# Fitting a nanobody to a YbjN domain

How can one binder satisfy a surface that mixes greasy side chains, charges of both signs and exposed backbone? This site, made of helices and loops on a YbjN domain-containing protein from Cyanophyceae, offers all three. Its nonpolar patches invite burial, but any polar group covered along with them needs a partner to replace water.

The target sequence: MTLDPIAPTLAPDSEASLELGLNPIEIIEAVISGLDQSGNPLVNHSDDSSIWKFTYGSATVFVQLTGIGADSTITTWSPVLNLPVANPPGLYEKLLELNWLTTLEARFAIFEHQVMILTSRTLAEIGPGEIARGITIVANLADDYDDALQAEFPAA

The starting nanobody: QVQLVESGGGLVQAGGSLRLSCAASGFTGRILAMNWFRRAPGKEREFVAAILWSIGRTFYTDSVQGRFTISRDHAKNTVSLQMNSLRPEDTAVYYCAAYTLNGYDLEVYWGQGTRVTVSA

Backbone model:
């Protein structure tokens, strides 16, 4: 063997980018194609953004790339629980505990009457491994916790 | 344990064709993509082609577009590169790479390379 395995880098550099050979959109599509279980993941391109939707276990997962150039942002999220629930203070305490104990670089949050698991990063300083990891963590956490949270925190 | 073995390199005259093959074994996790890279004498390694393993979508560097075709065989865990209309500047060692998702981590594995020489 004449070459060492190449780990993903945390910051862009010319050697890491050349070795992967794919731009960020192509990396996102590679990761989604490996995770998706629907057989037909969706994509929509609009002015300054692209959004993908795919299925992983019980979870529906969204990936959005917004902006152009070095300050583009990748955001991955999955809804896991609809609000309101019968025990809101218990839910909020649980979500804060999970954010400390289990979510790594992702986090549970509330938006538009749903609990979501999400991560968001600018692309300028991350490589293919961090893109793959962000999408995969959200997909796995959503699949791991959506049924459990729904069972523990029934609708009001 | 993960192994990538390239084959099919050799000496060919300009305008000729070669077909490279790369057999993959020993993987745990998911293969996301398989790629070909090349390193010409005195130059840095450069991307040649990629194929997304699940859906078969392909990508090529501009200088090989229309001349090279990457393909996959799921049953054999093999990626191939059909190289047509070869030019002397295609002379390089060609490397197969596999990009895998193991848990949350993207990993890359490399073959040892196969030499292609294109004579004028």
């Amino acid at each position: 063997m004449t070459l060492d395995p190449i780990a993903p880098t945390l910051a862009p550099d010319s050697e890491a980018s050349l070795e992967l050979g794919l731009n960020p959109i192509e990396i996102i599509e590679a990761v989604i194609s490996g995770l998706d279980q629907s057989g037909n993941p969706l994509v929509n391109h609009s002015d300054d953004s692209s959004i993908w939707k795919f299925t992983y276990g019980s979870a529906t997962v969204f990936v959005q790339l917004t902006g152009i150039g070095a300050d583009s942002t990748i955001t991955t999220w999955s809804p896991v629980l609809n609000l309101p629930v019968a025990n809101p203070p218990g839910l909020y305490e649980k979500l804060l505990e999970l954010n400390w104990l289990t979510t790594l670089e992702a986090r549970f949050a509330i938006f538009e009457h749903q609990v979501m698991i999400l991560t968001s990063r600018t692309l300028a300083e991350i490589g293919p491994g961090e893109i793959a990891r962000g999408i995969t963590i959200v997909a796995n956490l959503a699949d791991d916790y959506d049924d459990a949270l729904q069972a523990e925190f029934p609708a009001a | 344990q993960v192994q990538l073995v390239e084959s099919g390199g050799g000496l060919v005259q300009a305008g000729g064709s070669l077909r490279l093959s790369c057999a993959a074994s020993g993987f745990t996790g998911r293969i996301l993509a398989m790629n070909w890279f090349r390193r010409a004498p005195g130059k840095e390694r450069e991307f040649v082609a990629a194929i997304l393993w699940s859906i078969g979508r392909t990508f090529y560097t501009d200088s090989v577009q229309g001349r090279f075709t990457i393909s996959r065989d799921h049953a054999k865990n093999t990626v191939s590169l059909q190289m047509n209309s070869l030019r002397p500047e295609d002379t390089a060692v060609y490397y197969c790479a596999a990009y895998t998702l193991n848990g949350y981590d993207l990993e890359v594995y490399w073959g040892q390379g196969t030499r292609v020489t294109v004579s004028a």

All structures and binding effects here are computed, not measured. Each variant is made from, and compared with, the best design so far, called the incumbent. Mutations are always in the binder, and numbering is sequential along each chain.

## 1. Leu32→Thr

Does Leu32→Thr help or hurt? It hurts predicted binding badly. Leu32, in CDR1, rests against target Val31, while the threonine variant cannot be placed on the target with confidence. A hydroxyl is probably unwelcome beside this nonpolar patch.

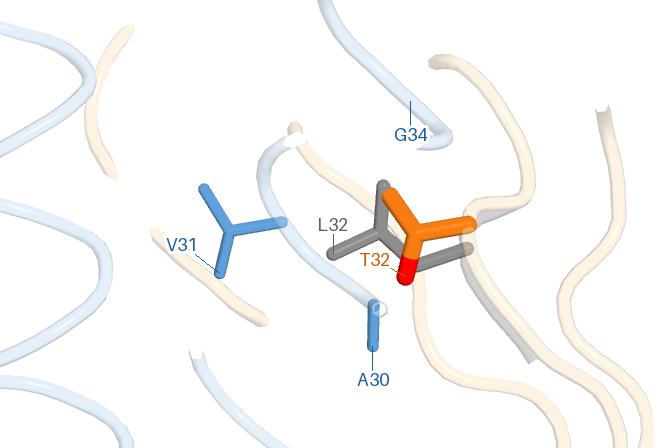
Leu32→Thr, with the old side chain gray, the new one orange and target Ala30, Val31 and Gly34 blue. These views use one predicted model apiece and draw its polar contacts as dashes; a bond that most other predictions lack is treated as absent in the text.

## 2. Phe59→Arg

Is Phe59→Arg harmful or helpful to the complex? Neither; the prediction is roughly neutral, and the incumbent stays. In CDR2, Phe59 covers target Leu22 and Glu26. Arginine gives up Leu22 but forms a salt bridge with Glu26 and a hydrogen bond to the target's Gly21 backbone. The binder shifts, and gains and losses seem to cancel.

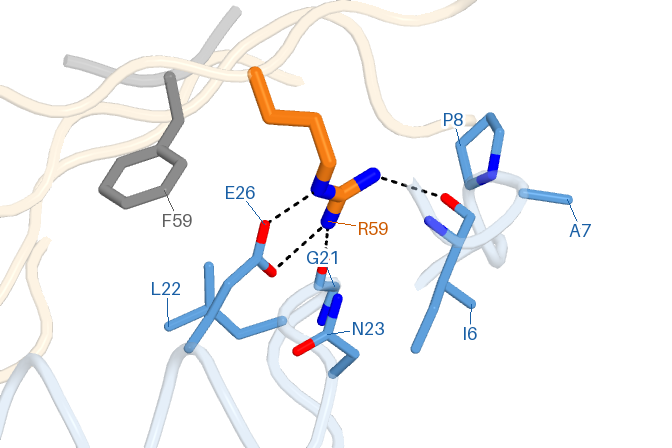
Phe59→Arg near target Gly21, Leu22 and Glu26.

## 3. Gly29→Ala/Ser54→Arg

Is Gly29→Ala/Ser54→Arg likely to strengthen binding? Yes, likely, and this variant becomes the incumbent. Position 29 in CDR1 makes no steady contact either way. In CDR2, Arg54 keeps serine's hydrogen bond to the backbone of target Ser33 and adds one to that of Asp36. The binder also resettles, bringing its Glu107 and Tyr109 onto target Pro12 and its Val108 onto target Asp13. Neither mutation can be credited alone.

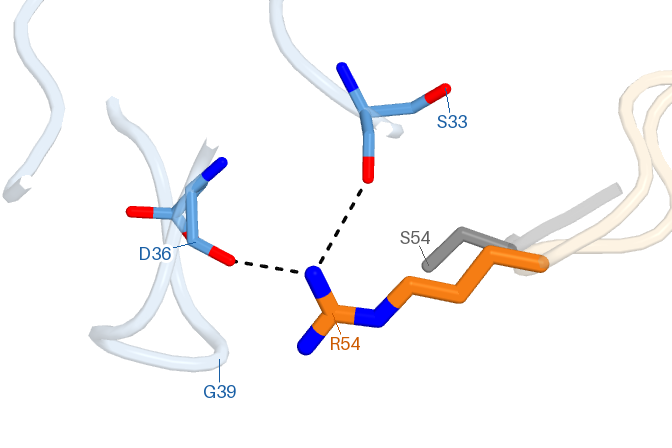
Ser54→Arg with target Ser33, Asp36 and Gly39.

## 4. Ile55→Val

Does Ile55→Val help or hurt? Neither, by the prediction, so isoleucine stays. Both side chains lean from CDR2 onto target Ser33, suggesting that isoleucine's extra carbon adds little.

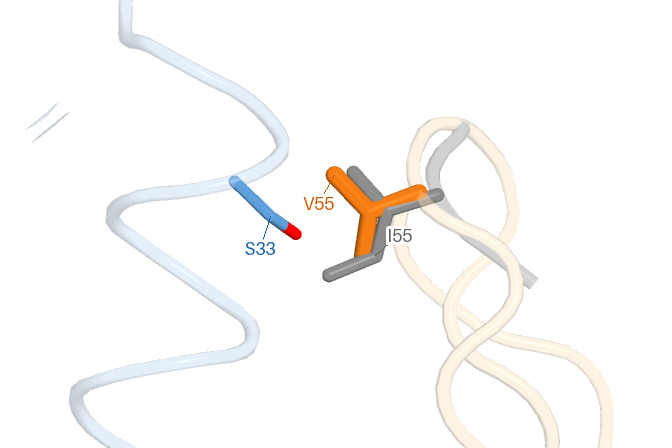
Ile55→Val beside target Ser33.

## 5. Glu107→Asp

Is Glu107→Asp harmful or helpful to the complex? Very harmful, in the model. Glu107 in CDR3 lies against target Pro12, whereas aspartate finds no lasting contact. Binder Val108 and Tyr109 also let go of target Asp13 and Pro12. Since the charge is unchanged, the likely problem is reach: one missing methylene may loosen this whole stretch.

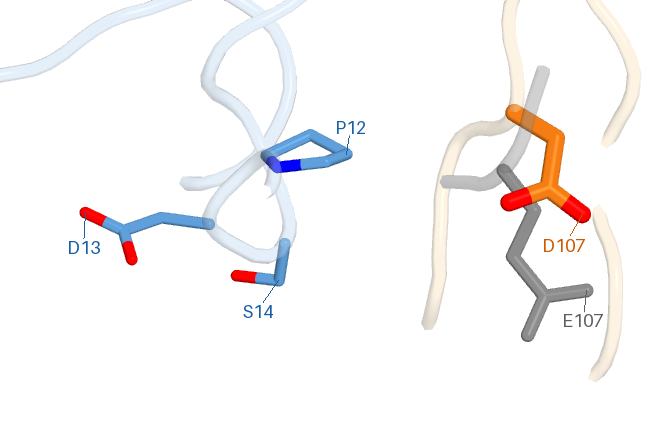
Glu107→Asp near target Pro12, Asp13 and Ser14.

## 6. Arg57→Tyr/Leu106→Phe

Is Arg57→Tyr/Leu106→Phe likely to strengthen binding? No, it is predicted to weaken it greatly. In the incumbent, Arg57 of CDR2 forms a salt bridge with target Glu29, and Leu106 of CDR3 nestles against target Pro128, Gly129 and Ala132. The variant yields no trustworthy complex. Lost charge pairing, a ring crowding the helix, or both could be responsible.

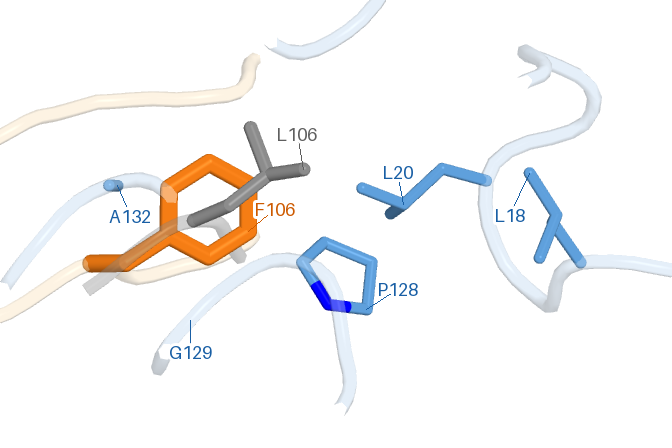
Leu106→Phe among target Leu18, Leu20, Pro128, Gly129 and Ala132.

## 7. Ile55→Thr

Does Ile55→Thr help or hurt? It helps predicted binding and is carried forward. Isoleucine presses on target Ser33, while threonine only grazes it, so the contacts do not explain the gain. Because similarly sized valine is neutral, polarity may matter, perhaps through a hydroxyl left facing water.

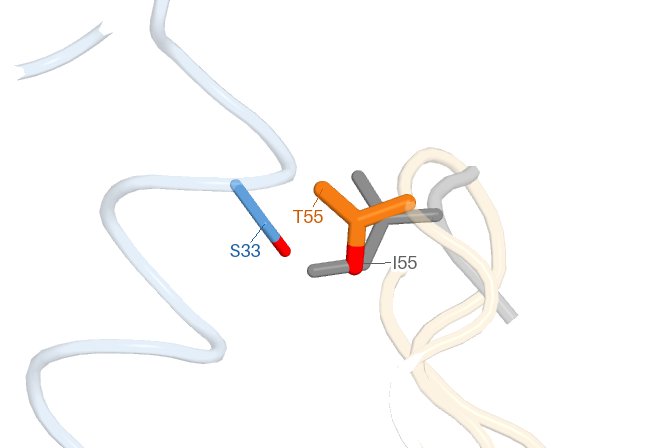
Ile55→Thr beside target Ser33.

## 8. Val108→Ala

Is Val108→Ala harmful or helpful to the complex? Helpful, as modelled, making this the new incumbent. Going into this variant, Val108 of CDR3 touches target Leu18. Alanine keeps that contact and adds a backbone-to-backbone hydrogen bond with target Asp13, while binder Trp110 gains one to the backbone of target Ser17. A smaller side chain plausibly lets the main chains approach.

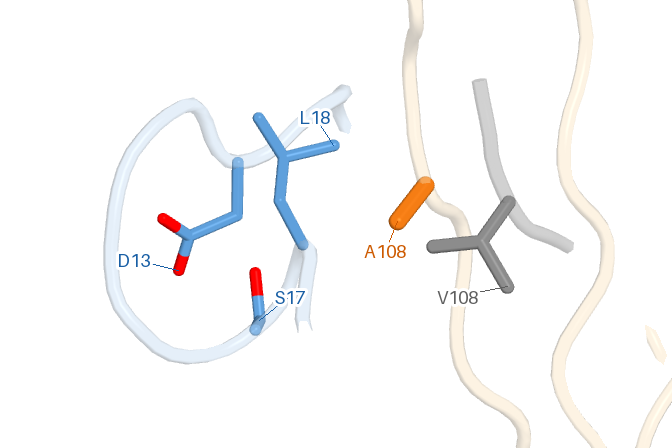
Val108→Ala with target Asp13, Ser17 and Leu18.

## 9. Leu106→Ile

Is Leu106→Ile likely to strengthen binding? No, it is expected to weaken it. Leucine now spans target Leu18, Pro128, Gly129 and Ala132; isoleucine holds only Leu18 and Ala132. Binder Val2 gains a backbone bond with target Leu10, but other contacts go, including the hydrogen bond from binder Trp110. These side chains are isomers, so the position of the branch appears to matter.

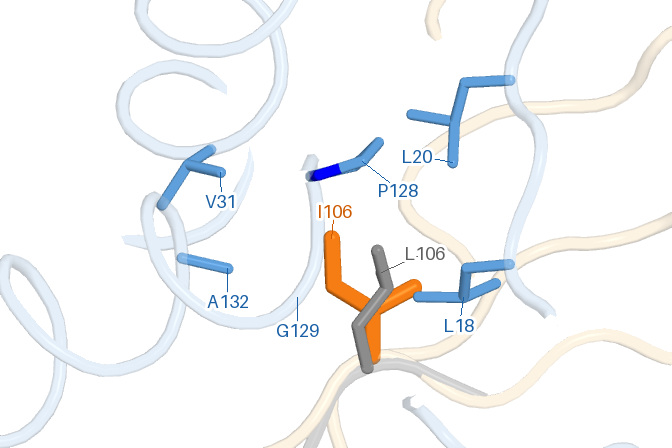
Leu106→Ile among target Leu18, Pro128, Gly129 and Ala132.

## 10. Tyr99→Gln/Tyr109→Leu

Does Tyr99→Gln/Tyr109→Leu help or hurt? It hurts, by a large computed margin. Tyr99 lies on target Glu19 and Leu20 and hydrogen-bonds to the Glu19 backbone; glutamine touches Leu18 and Leu20 without that bond. Tyr109 covers target Ala11 and Pro12, but leucine holds neither, and binder Glu107 loses Pro12 too. Both CDR3 rings may supply useful reach and flat surface, though their contributions cannot be separated.

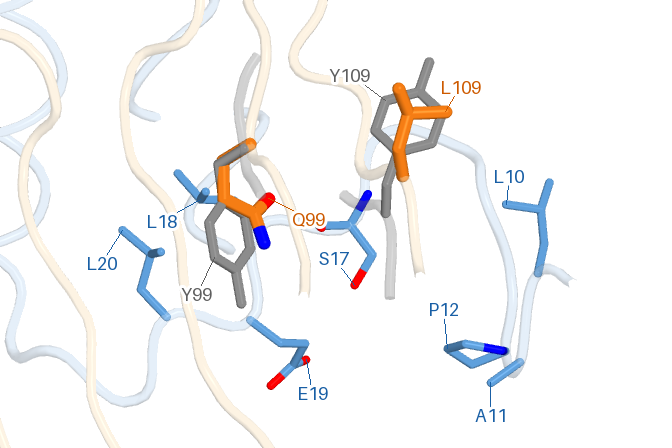
Tyr99→Gln/Tyr109→Leu with target Ala11, Pro12, Leu18, Glu19 and Leu20.

## 11. Arg54→Asn

Is Arg54→Asn harmful or helpful to the complex? Neither; predicted binding is about the same, and arginine stays. Arg54 now bonds to the backbone of target Ser33, Gly34 and Asp36, whereas asparagine reaches only Ser33. New contacts from binder Gln1 and Gln112 to target Thr9 and Pro8 may compensate, or arginine's extra bonds may be worth little.

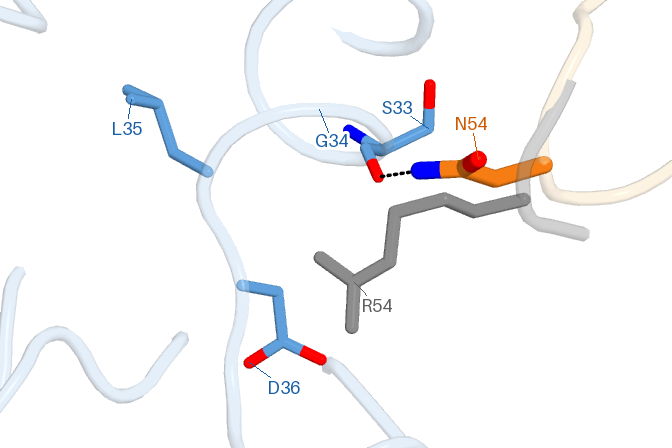
Arg54→Asn along target Ser33, Gly34, Leu35 and Asp36.

## 12. Leu52→Thr/Leu106→Trp

Is Leu52→Thr/Leu106→Trp likely to strengthen binding? No, the prediction is far weaker. Leu52 of CDR2 ordinarily sits on target Glu29 and Ala30, and binder Leu106 fits between target Leu18 and the helix bearing Gly129. No reliable arrangement emerges for the variant. Tryptophan may be too bulky, but threonine's smaller, more polar surface could also be to blame.

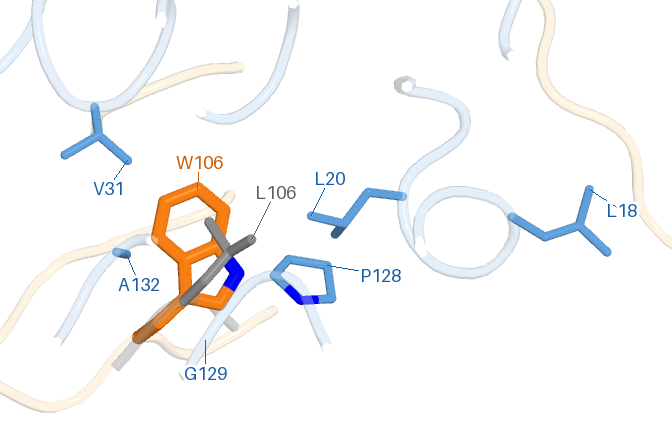
Leu106→Trp among target Leu18, Pro128, Gly129 and Ala132.

## 13. Leu32→Val

Does Leu32→Val help or hurt? Neither, as computed, so leucine remains. Valine keeps target Ala30 but loses Val31, and two CDR3 contacts lapse without evident cost. Threonine has nearly valine's shape yet fares far worse in the starting design, which suggests that nonpolar character matters more here than length.

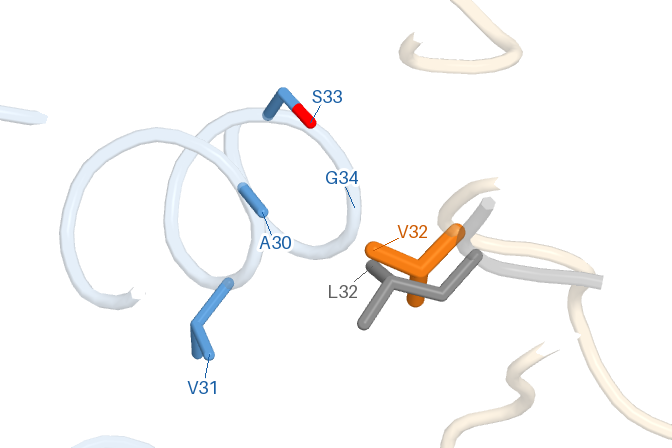
Leu32→Val near target Ala30, Val31, Ser33 and Gly34.

## 14. Tyr104→Trp/Ala108→Leu

Is Tyr104→Trp/Ala108→Leu harmful or helpful to the complex? Severely harmful, by the prediction. The binder's Tyr104, in CDR3, contacts target Leu104, Arg133, Thr136, Ile137 and Asn140; tryptophan loses the first two. Leucine at binder position 108 gives up target Asp13 and Leu18. The binder moves, trading framework contacts at target Glu19 and Leu20 for others at Glu26. Either enlargement could be unseating it.

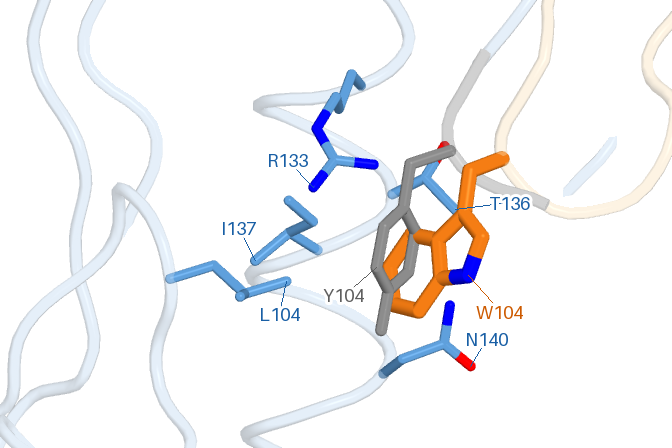
Tyr104→Trp with target Leu104, Arg133, Thr136, Ile137 and Asn140.

## 15. Phe59→Lys

Is Phe59→Lys likely to strengthen binding? No, it is predicted to weaken it. Lysine retains contact with target Leu22 and Glu26, adding a salt bridge to Glu26 and a hydrogen bond to the Gly21 backbone. However, binder Ala108 loses target Asp13 and Leu18, and binder Tyr109 loses target Ala11. As with arginine, the new charge pair brings no net gain, perhaps because stripping water from charges is costly.

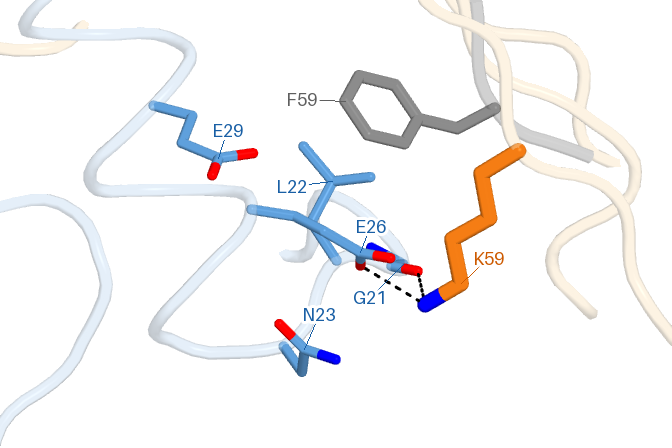
Phe59→Lys near target Gly21, Leu22 and Glu26.

## What this target wants

The best design is variant 8, which carries Gly29→Ala/Ser54→Arg/Ile55→Thr/Val108→Ala. It is predicted to bind far better than the start, with a confidently modelled interface.

Its sequence: QVQLVESGGGLVQAGGSLRLSCAASGFTARILAMNWFRRAPGKEREFVAAILWRTGRTFYTDSVQGRFTISRDHAKNTVSLQMNSLRPEDTAVYYCAAYTLNGYDLEAYWGQGTRVTVSA

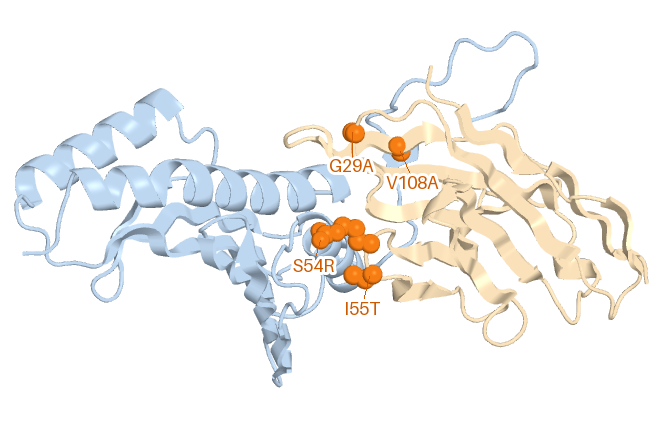
The whole final complex, with the target pale blue, the binder pale orange and side chains that differ from the start as orange spheres.

The predictions favor a closely fitted CDR3. Binder Tyr104 and Leu106 lie along the target's helical surface from Pro128 to Asn140, with leucine preferred even over its isomer. Binder Tyr99 covers target Glu19 and Leu20, supported by framework Asn35 and Phe37. Against the target stretch from Ala11 to Leu18, the favored binder pattern is a long glutamate at 107, a small residue at 108 and probably a ring at 109.

Elsewhere on the binder, the predictions favor a nonpolar residue at 32 and threonine at 55, and give no reason to replace Leu52 or Phe59. Position 54 accepts arginine or asparagine as a hydrogen-bond donor. Binder Arg45, Arg57 and Asp105 pair with target Glu19, Glu29 and Arg133, respectively, though none is tested alone.

They argue against a polar residue at binder position 32, a shorter acid at 107 and lysine at 59. On the less certain evidence of paired mutations, they also discourage added bulk at 104, 106 or 108.